Designing a minibinder against a CENP-V/GFA domain protein

Target, a CENP-V/GFA domain-containing protein from Alphaproteobacteria: MTATLTGGCQCGAVTYRAVAEPKGYACHCLDCQKQSSSAFGISLPMDATDLTVDGELGCYTKTADSGAQTDCYFCPSCGSRIYHEGKSRPGKVTIKAGTLDDTSALVLTGQVWTSRKQPWLDLDPDLPAWETQPTSPEEWELLWSGKGEE

Starting binder, 86 residues: GYTDGLSEAEVRVTRTFRSQVMELVVEEADMDDEMAIYEQFMEKGPEKGLEAIFNNPQLSALMNKHRDKIMEHYRNYKELMRRVRQ

Backbone model:
Amino acid sequence: MTATLTGGCQCGAVTYRAVAEPKGYACHCLDCQKQSSSAFGISLPMDATDLTVDGELGCYTKTADSGAQTDCYFCPSCGSRIYHEGKSRPGKVTIKAGTLDDTSALVLTGQVWTSRKQPWLDLDPDLPAWETQPTSPEEWELLWSGKGEE
Amino acid sequence: GYTDGLSEAEVRVTRTFRSQVMELVVEEADMDDEMAIYEQFMEKGPEKGLEAIFNNPQLSALMNKHRDKIMEHYRNYKELMRRVRQ
């Protein structure tokens, strides 16, 4: 069963509703550190049709060395990063879960890029962990909370 | 999905190929890009999936960086599939 989550930017100019469980994964990679201005980011992926955003968004398009592009959406008034959409997967979006109205309900499903994790940070030792990221459908399903491809 | 109707041996050979490709890019690709690559294989299988991935302007440069090794894995995949199908 899925739920309706709400969230938004720091100043309130951007708000959203999402049909999703409050489950996300921690990513320690350097980009997620920059995106979150923190030791790690928390990602909550979903279909774009499950996300409704109110308010005007700015967009920063990140281009990797490979030429792959990611559209990163933020509140232009206060700078809060709200979600991103990789151009390689149109219609799939990822919320920055720190923007949820009720972050205490958030449950971590795993952590990725632990090779970039700050040494002073220890998350729940029972949390599934990958030095980089999952490479099999079974591992991805564990991380993405139950959407099976096969 | 692509593996519907394949024998257990054929599924294993197909899964091995997909894992070999994903392992080449795991340290370079964002999670979304990995998932995009995987989705092409799941939908279209190895041959048409590789064609789609190499023709995708968002993924092609990453994949071309590893083209020789990917094609080596693909050749081995084709040989193994021929063997298991008799």
């Amino acid at each position: 069963m899925t739920a309706t989550l709400t969230g938004g930017c720091q100043c309130g100019a951007v708000t959203y509703r999402a049909v999703a469980e409050p489950k996300g994964y921690a990513c320690h990679c350097l980009d997620c550190q920059k995106q979150s201005s923190s030791a790690f980011g928390i990602s909550l992926p979903m279909d774009a049709t499950d996300l409704t955003v109110d308010g005007e968004l700015g967009c920063y398009t990140k281009t990797a060395d490979s030429g792959a592009q990611t559209d990163c959406y933020f509140c232009p008034s206060c700078g809060s990063r709200i979600y991103h959409e990789g151009k390689s997967r149109p219609g799939k979006v990822t919320i920055k879960a720190g923007t949820l109205d009720d972050t205490s309900a958030l449950v971590l499903t795993g952590q990725v890029w632990t090779s970039r994790k700050q040494p002073w940070l220890d998350l729940d030792p029972d949390l599934p962990a990958w030095e980089t990221q999952p490479t099999s459908p079974e591992e991805w399903e564990l991380l993405w909370s139950g959407k099976g491809e096969e | 999905g692509y593996t519907d109707g394949l024998s257990e041996a054929e599924v294993r050979v197909t899964r091995t190929f997909r894992s070999q490709v994903m392992e080449l890019v795991v340290e370079e690709a964002d999670m979304d890009d990995e998932m995009a690559i995987y989705e092409q294989f799941m939908e279209k299988g190895p041959e048409k999936g590789l064609e789609a991935i190499f023709n995708n302007p968002q993924l092609s440069a990453l994949m071309n960086k590893h083209r020789d090794k990917i094609m080596e894995h693909y050749r081995n995949y084709k040989e193994l599939m021929r063997r298991v199908r008799q």

The site combines target strands bearing Tyr25, Pro45, Lys62 and His84, a helix bearing Pro137, Trp140 and Trp144, and loops around Ser88, Arg89 and Gln133. The binder meets it with helices 1 and 2, the loop between them, and a later loop around Gln58. Every structure and binding effect here comes from computation rather than measurement.

Each variant adds one binder mutation to the baseline, the best design so far. Only mutations predicted to improve binding are carried forward.

1. What happens when Leu62, in helix 4, is changed to Val? Result: The mutation is predicted to weaken binding. Leu62 only grazes target Ser66, and the variant cannot be placed reliably on the target. So marginal a contact does not explain the loss.

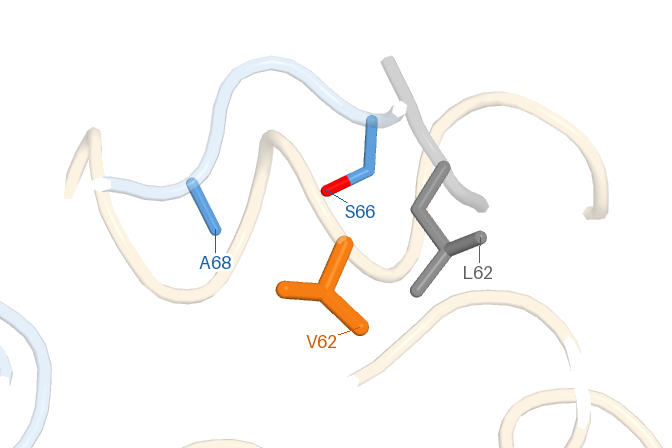
Leu62 to Val with target Ser66 and Ala68; the old side chain is gray, the new one orange and the target's residues blue. Each close-up shows one of several predicted models, with close polar atoms joined by dashes; the text goes by what most predictions agree on, which may be fewer bonds.

2. How does Asp32 to Gln, in helix 2, fare? Result: Predicted binding is essentially unchanged. Asp32 hydrogen-bonds to target His84 and forms a salt bridge with target Arg89, whereas neutral Gln hydrogen-bonds to Arg89. New contacts elsewhere, including binder Arg18 and Met22 against target Pro137, may offset the lost charge pair.

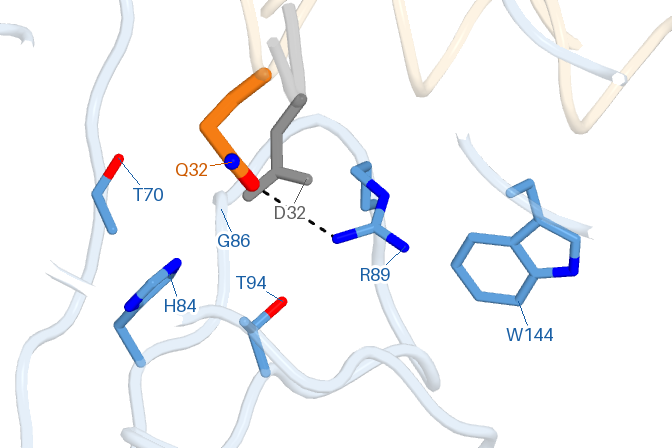
Asp32 to Gln with target residues including His84, Gly86 and Arg89.

3. What does Val26 to Gln do in helix 1? Result: It is predicted to impair binding. Val26 rests against target Gln133 and Thr135, and its backbone hydrogen-bonds to Gln133. No dependable complex emerges with Gln, whose longer, polar side chain may suit this close packing poorly.

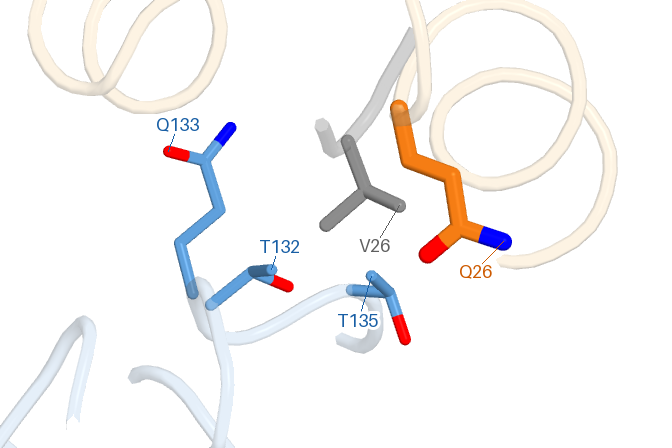
Val26 to Gln with target Thr132, Gln133 and Thr135.

4. How does Met31 to Leu, in helix 2, compare with the baseline? Result: This is a predicted loss. Met31 lies against target Tyr25 and Val112, while the variant's placement is uncertain. Both side chains are hydrophobic, so shape probably matters: branched Leu may not reach where flexible Met does.

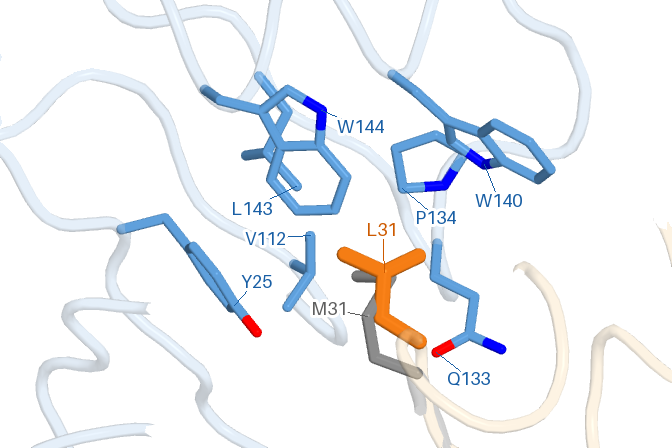
Met31 to Leu with target residues including Tyr25, Val112 and Trp140.

5. What follows from Asp30 to Glu, in the loop after helix 1? Result: Binding is predicted to stay about level. Either acid forms a salt bridge with target Lys62 while sitting near the like charge of target Asp31. Glu adds contact with target Ala64, but binder Asp32 loses its hydrogen bond to target His84.

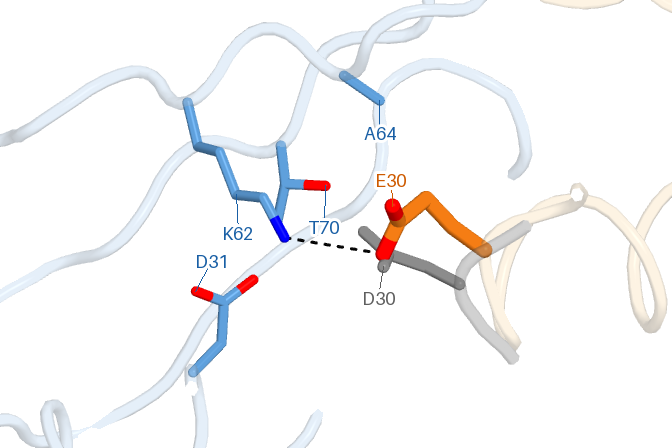
Asp30 to Glu with target Asp31, Lys62, Ala64 and Thr70.

6. What is the effect of Glu23 to Lys, in helix 1? Result: It is predicted to strengthen binding and joins the baseline. Glu23 has no stable target contact, whereas Lys leans on target Thr135. Binder Arg15, Arg18 and Met22 also gain packing against target Glu138, Pro137 and Ser136, respectively. Closer seating of helix 1 may outweigh the contacts lost, which include the salt bridge from binder Asp32 to target Arg89.

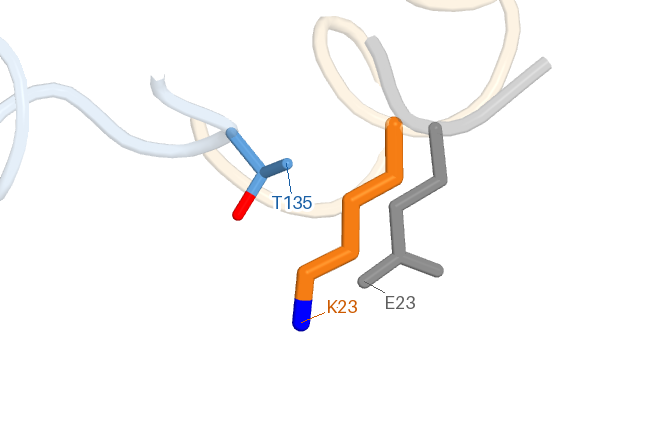
Glu23 to Lys with target Thr135.

7. How does binding respond to Ala36 to Ser, in helix 2? Result: The mutation is predicted to diminish binding. The Ala methyl group sits against target Ser88 and Arg89. The Ser variant has no well-defined bound position, so the contacts leave the cause open.

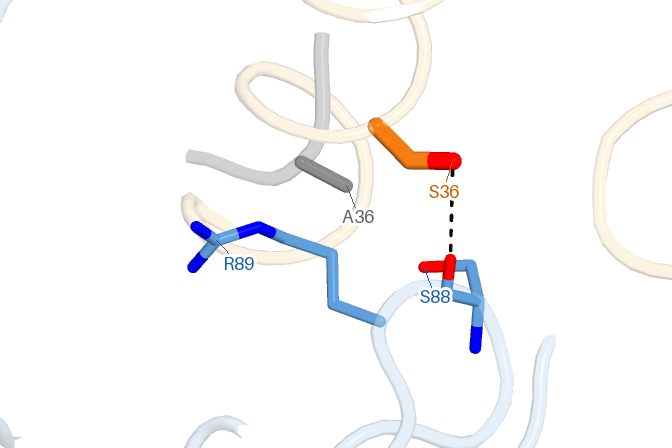
Ala36 to Ser with target Ser88 and Arg89.

8. What comes of Glu34 to Gln, also in helix 2? Result: A predicted loss follows. Glu34 hydrogen-bonds to target Gln133 and Trp140 and lies against the Trp ring, while the variant's contacts cannot be assigned with confidence. Removing the charge while keeping a polar tip apparently offers no advantage.

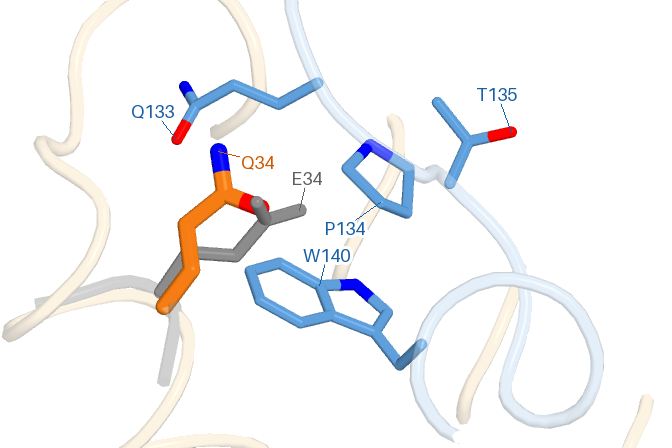
Glu34 to Gln with target Gln133, Pro134, Thr135 and Trp140.

9. Where does Arg15 to Tyr, in helix 1, leave the design? Result: It is predicted to improve binding, and Tyr15 is kept. In the baseline, Arg15 contacts target Glu138 and forms a salt bridge with it. Tyr lies against both Pro137 and Glu138, and aromatic rings often pair well with proline. Restored contacts may also help: the backbone hydrogen bond from binder Val26 to target Gln133, and the salt bridge from binder Asp32 to target Arg89.

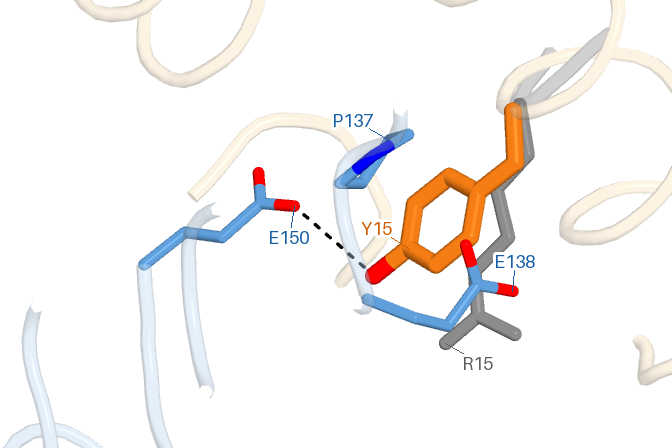
Arg15 to Tyr with target Pro137, Glu138 and Glu150.

10. What happens with Ala36 to Pro? Result: It is predicted to weaken binding severely. Ala36 contacts target Ser88 and Arg89, but no credible binding arrangement is found with Pro. Lacking a backbone amide hydrogen, Pro probably distorts helix 2, which carries much of the interface.

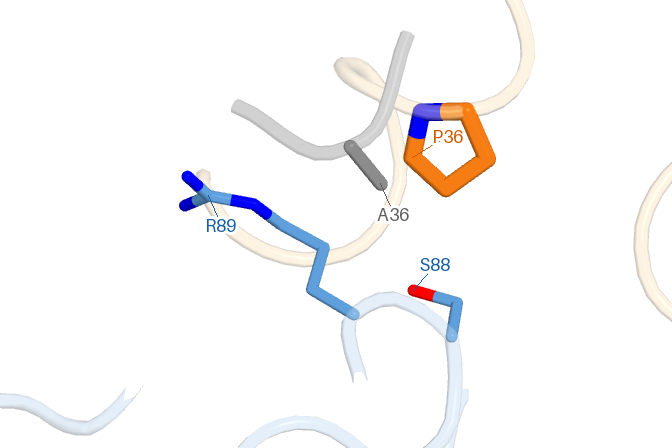
Ala36 to Pro with target Ser88 and Arg89.

11. How does Met35 to Tyr, in helix 2, fare? Result: This is a large predicted loss. Met35 nestles among target Tyr25, Pro45, Arg89 and Trp140, and the variant cannot be positioned with confidence. A rigid ring with a polar tip may fit this largely hydrophobic pocket poorly.

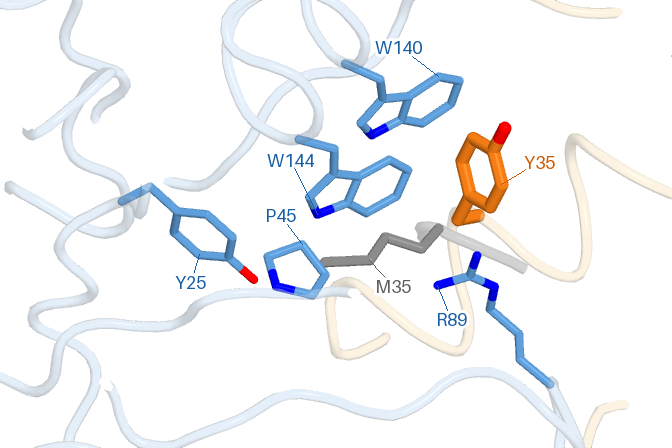
Met35 to Tyr with target Tyr25, Pro45, Arg89, Trp140 and Trp144.

12. What does Ala36 to Ile do? Result: It is predicted to impair binding sharply. Whether Ile keeps the contact that Ala makes with target Ser88 and Arg89 is unclear, because the modelled complex is unreliable. Branching right beside the backbone may be awkward where helix 2 meets this loop.

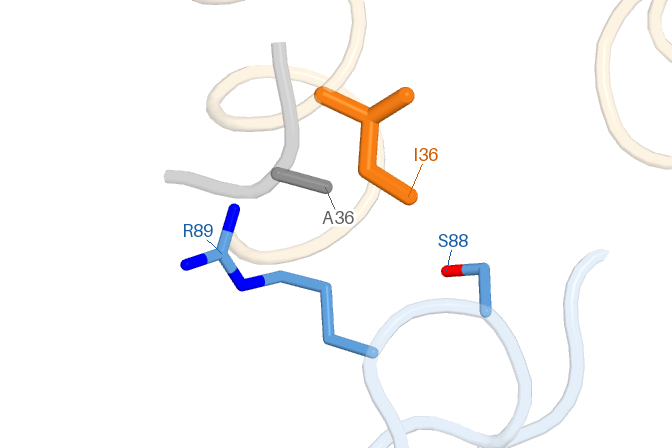
Ala36 to Ile with target Ser88 and Arg89.

13. What is the effect of Ala29 to Gln, in the loop after helix 1? Result: The mutation is predicted to diminish binding greatly. Ala29 hydrogen-bonds to target Gln133 through its backbone, while the variant finds no convincing placement. A larger side chain may crowd or reshape the loop that presents this bond.

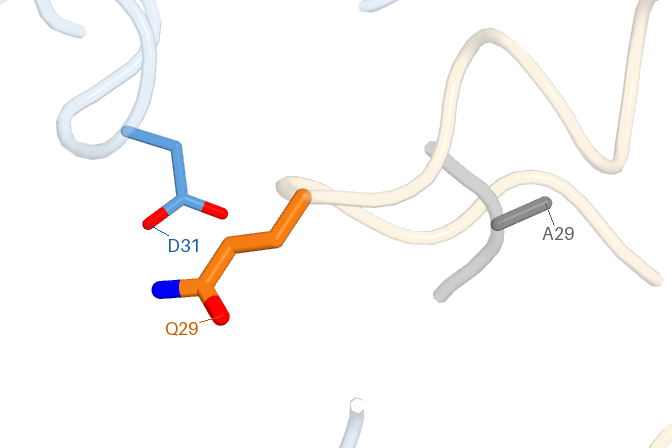
Ala29 to Gln, overlaid on the baseline's pose, with target Asp31.

14. How does Ala36 to Gln compare with the baseline? Result: It is predicted to weaken binding. Gln touches target Ser88 and Arg89 just as Ala does, but binder Asp32 loses its salt bridge to Arg89. The cost may therefore come from disturbing a neighboring interaction.

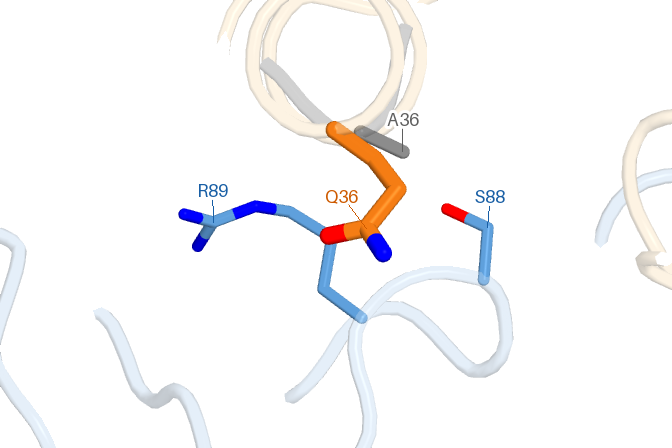
Ala36 to Gln with target Ser88 and Arg89.

15. What follows from Glu34 to Met? Result: It is predicted to boost binding substantially, and the variant becomes the baseline. By now Glu34 rests against target Gln133 and Trp140 without its earlier hydrogen bonds. Met keeps that packing, and binder Met22 regains contact with Trp140. A nonpolar side chain probably suits the ring better and avoids the cost of partly burying an unpaired charge.

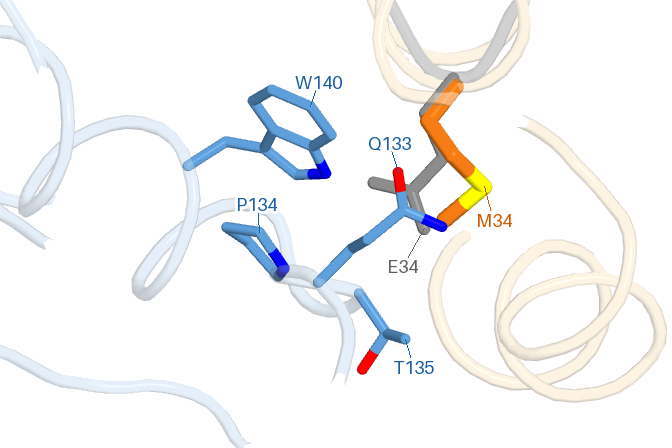
Glu34 to Met with target Gln133, Pro134, Thr135 and Trp140.

16. How does binding respond to Ala36 to Tyr? Result: Little change is predicted, so Ala stays. Tyr keeps the contacts with target Ser88 and Arg89. Binder Leu62 gains packing against target Ser66, while binder Met34 loses it against target Gln133. Although the baseline now differs, this suggests that size alone does not explain the other results at position 36.

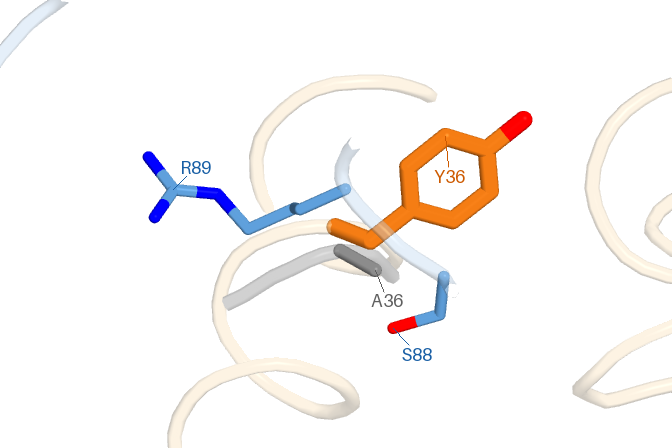
Ala36 to Tyr with target Ser88 and Arg89.

17. What comes of Gln58 to Asn, in the binder's later loop? Result: The predicted effect is neutral. Both amides hydrogen-bond to the backbone of target Gln69 and lie against target Lys87 and Ser88. The shorter Asn also touches target Ala68, with no evident benefit.

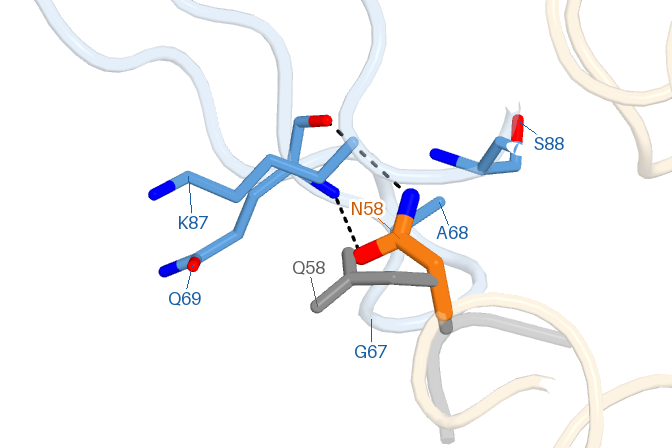
Gln58 to Asn with target Gly67, Ala68, Gln69, Lys87 and Ser88.

18. Where does Met35 to Trp leave the design? Result: It is predicted to impair binding. Met35 now contacts target Pro45, Arg89, Trp140 and Trp144. Trp keeps all of these and adds target Tyr25, so lost contacts are not the explanation. The bulky ring may fit less comfortably than a flexible chain.

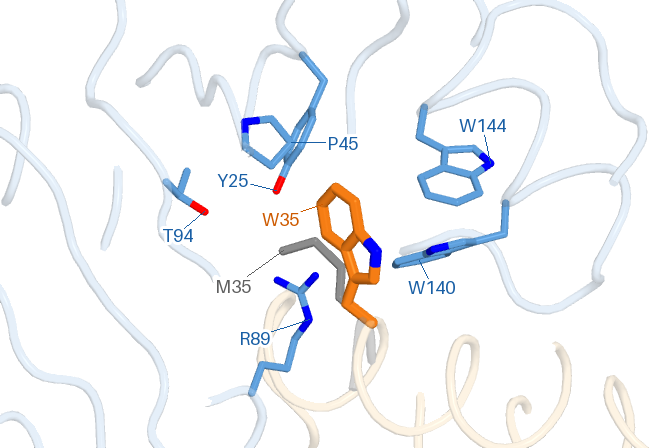
Met35 to Trp with target residues including Tyr25, Pro45, Trp140 and Trp144.

19. What happens with Met35 to Gly? Result: This is a predicted loss. Gly gives up the contact with target Pro45 and only skims Arg89, Trp140 and Trp144. Binder Asp30 also loses its salt bridge to target Lys62. Removing the side chain probably leaves the pocket unfilled and may loosen helix 2.

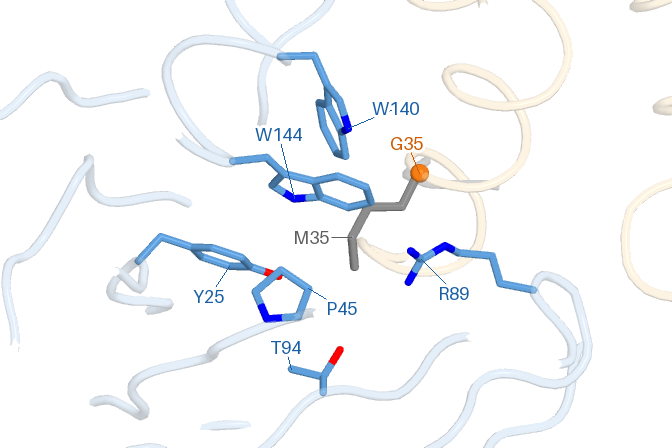
Met35 to Gly with target residues including Pro45, Arg89, Trp140 and Trp144.

The best design combines Glu23 to Lys, Arg15 to Tyr and Glu34 to Met, a large predicted gain over the start.

Its sequence: GYTDGLSEAEVRVTYTFRSQVMKLVVEEADMDDMMAIYEQFMEKGPEKGLEAIFNNPQLSALMNKHRDKIMEHYRNYKELMRRVRQ

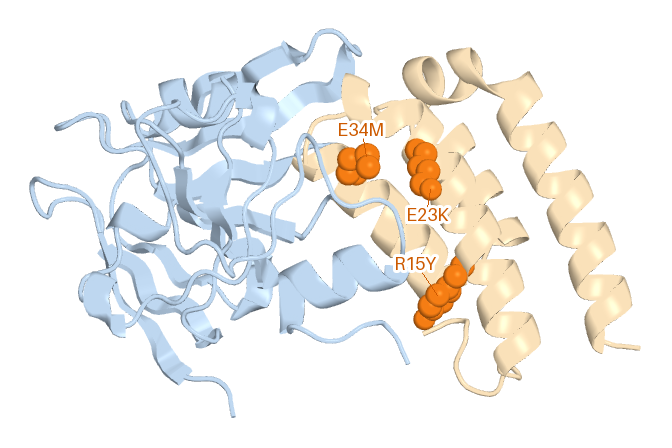
The whole final complex, with the target pale blue, the binder pale orange and the side chains that differ from the start as orange spheres.

What does this target want from a binder? The predictions favor flexible, nonpolar side chains around target Trp140, supplied by binder Met31, Met34 and Met35. Met34 brings the largest predicted gain. Along target Thr135 to Glu138, they favor close packing by helix 1, with aromatic Tyr15, long-chained Lys23 and compact Val26.

Polar contacts surround this core in the best model. The backbones of binder Val26, Ala29 and Met31 hydrogen-bond to target Gln133. Binder Asp30 pairs with target Lys62, binder Asp32 and Glu39 pair with target Arg89, and binder Gln58 reaches the backbone of target Gln69. Glu at binder position 30, Gln at 32 and Asn at 58 are tolerated without predicted benefit.

The predictions disfavor Gln at binder positions 26, 29 and 34, Leu at 31, Val at 62, and Tyr, Trp or Gly at 35. At position 36 they favor keeping Ala, with Tyr about equal, and avoiding Ser, Gln and especially Pro or Ile.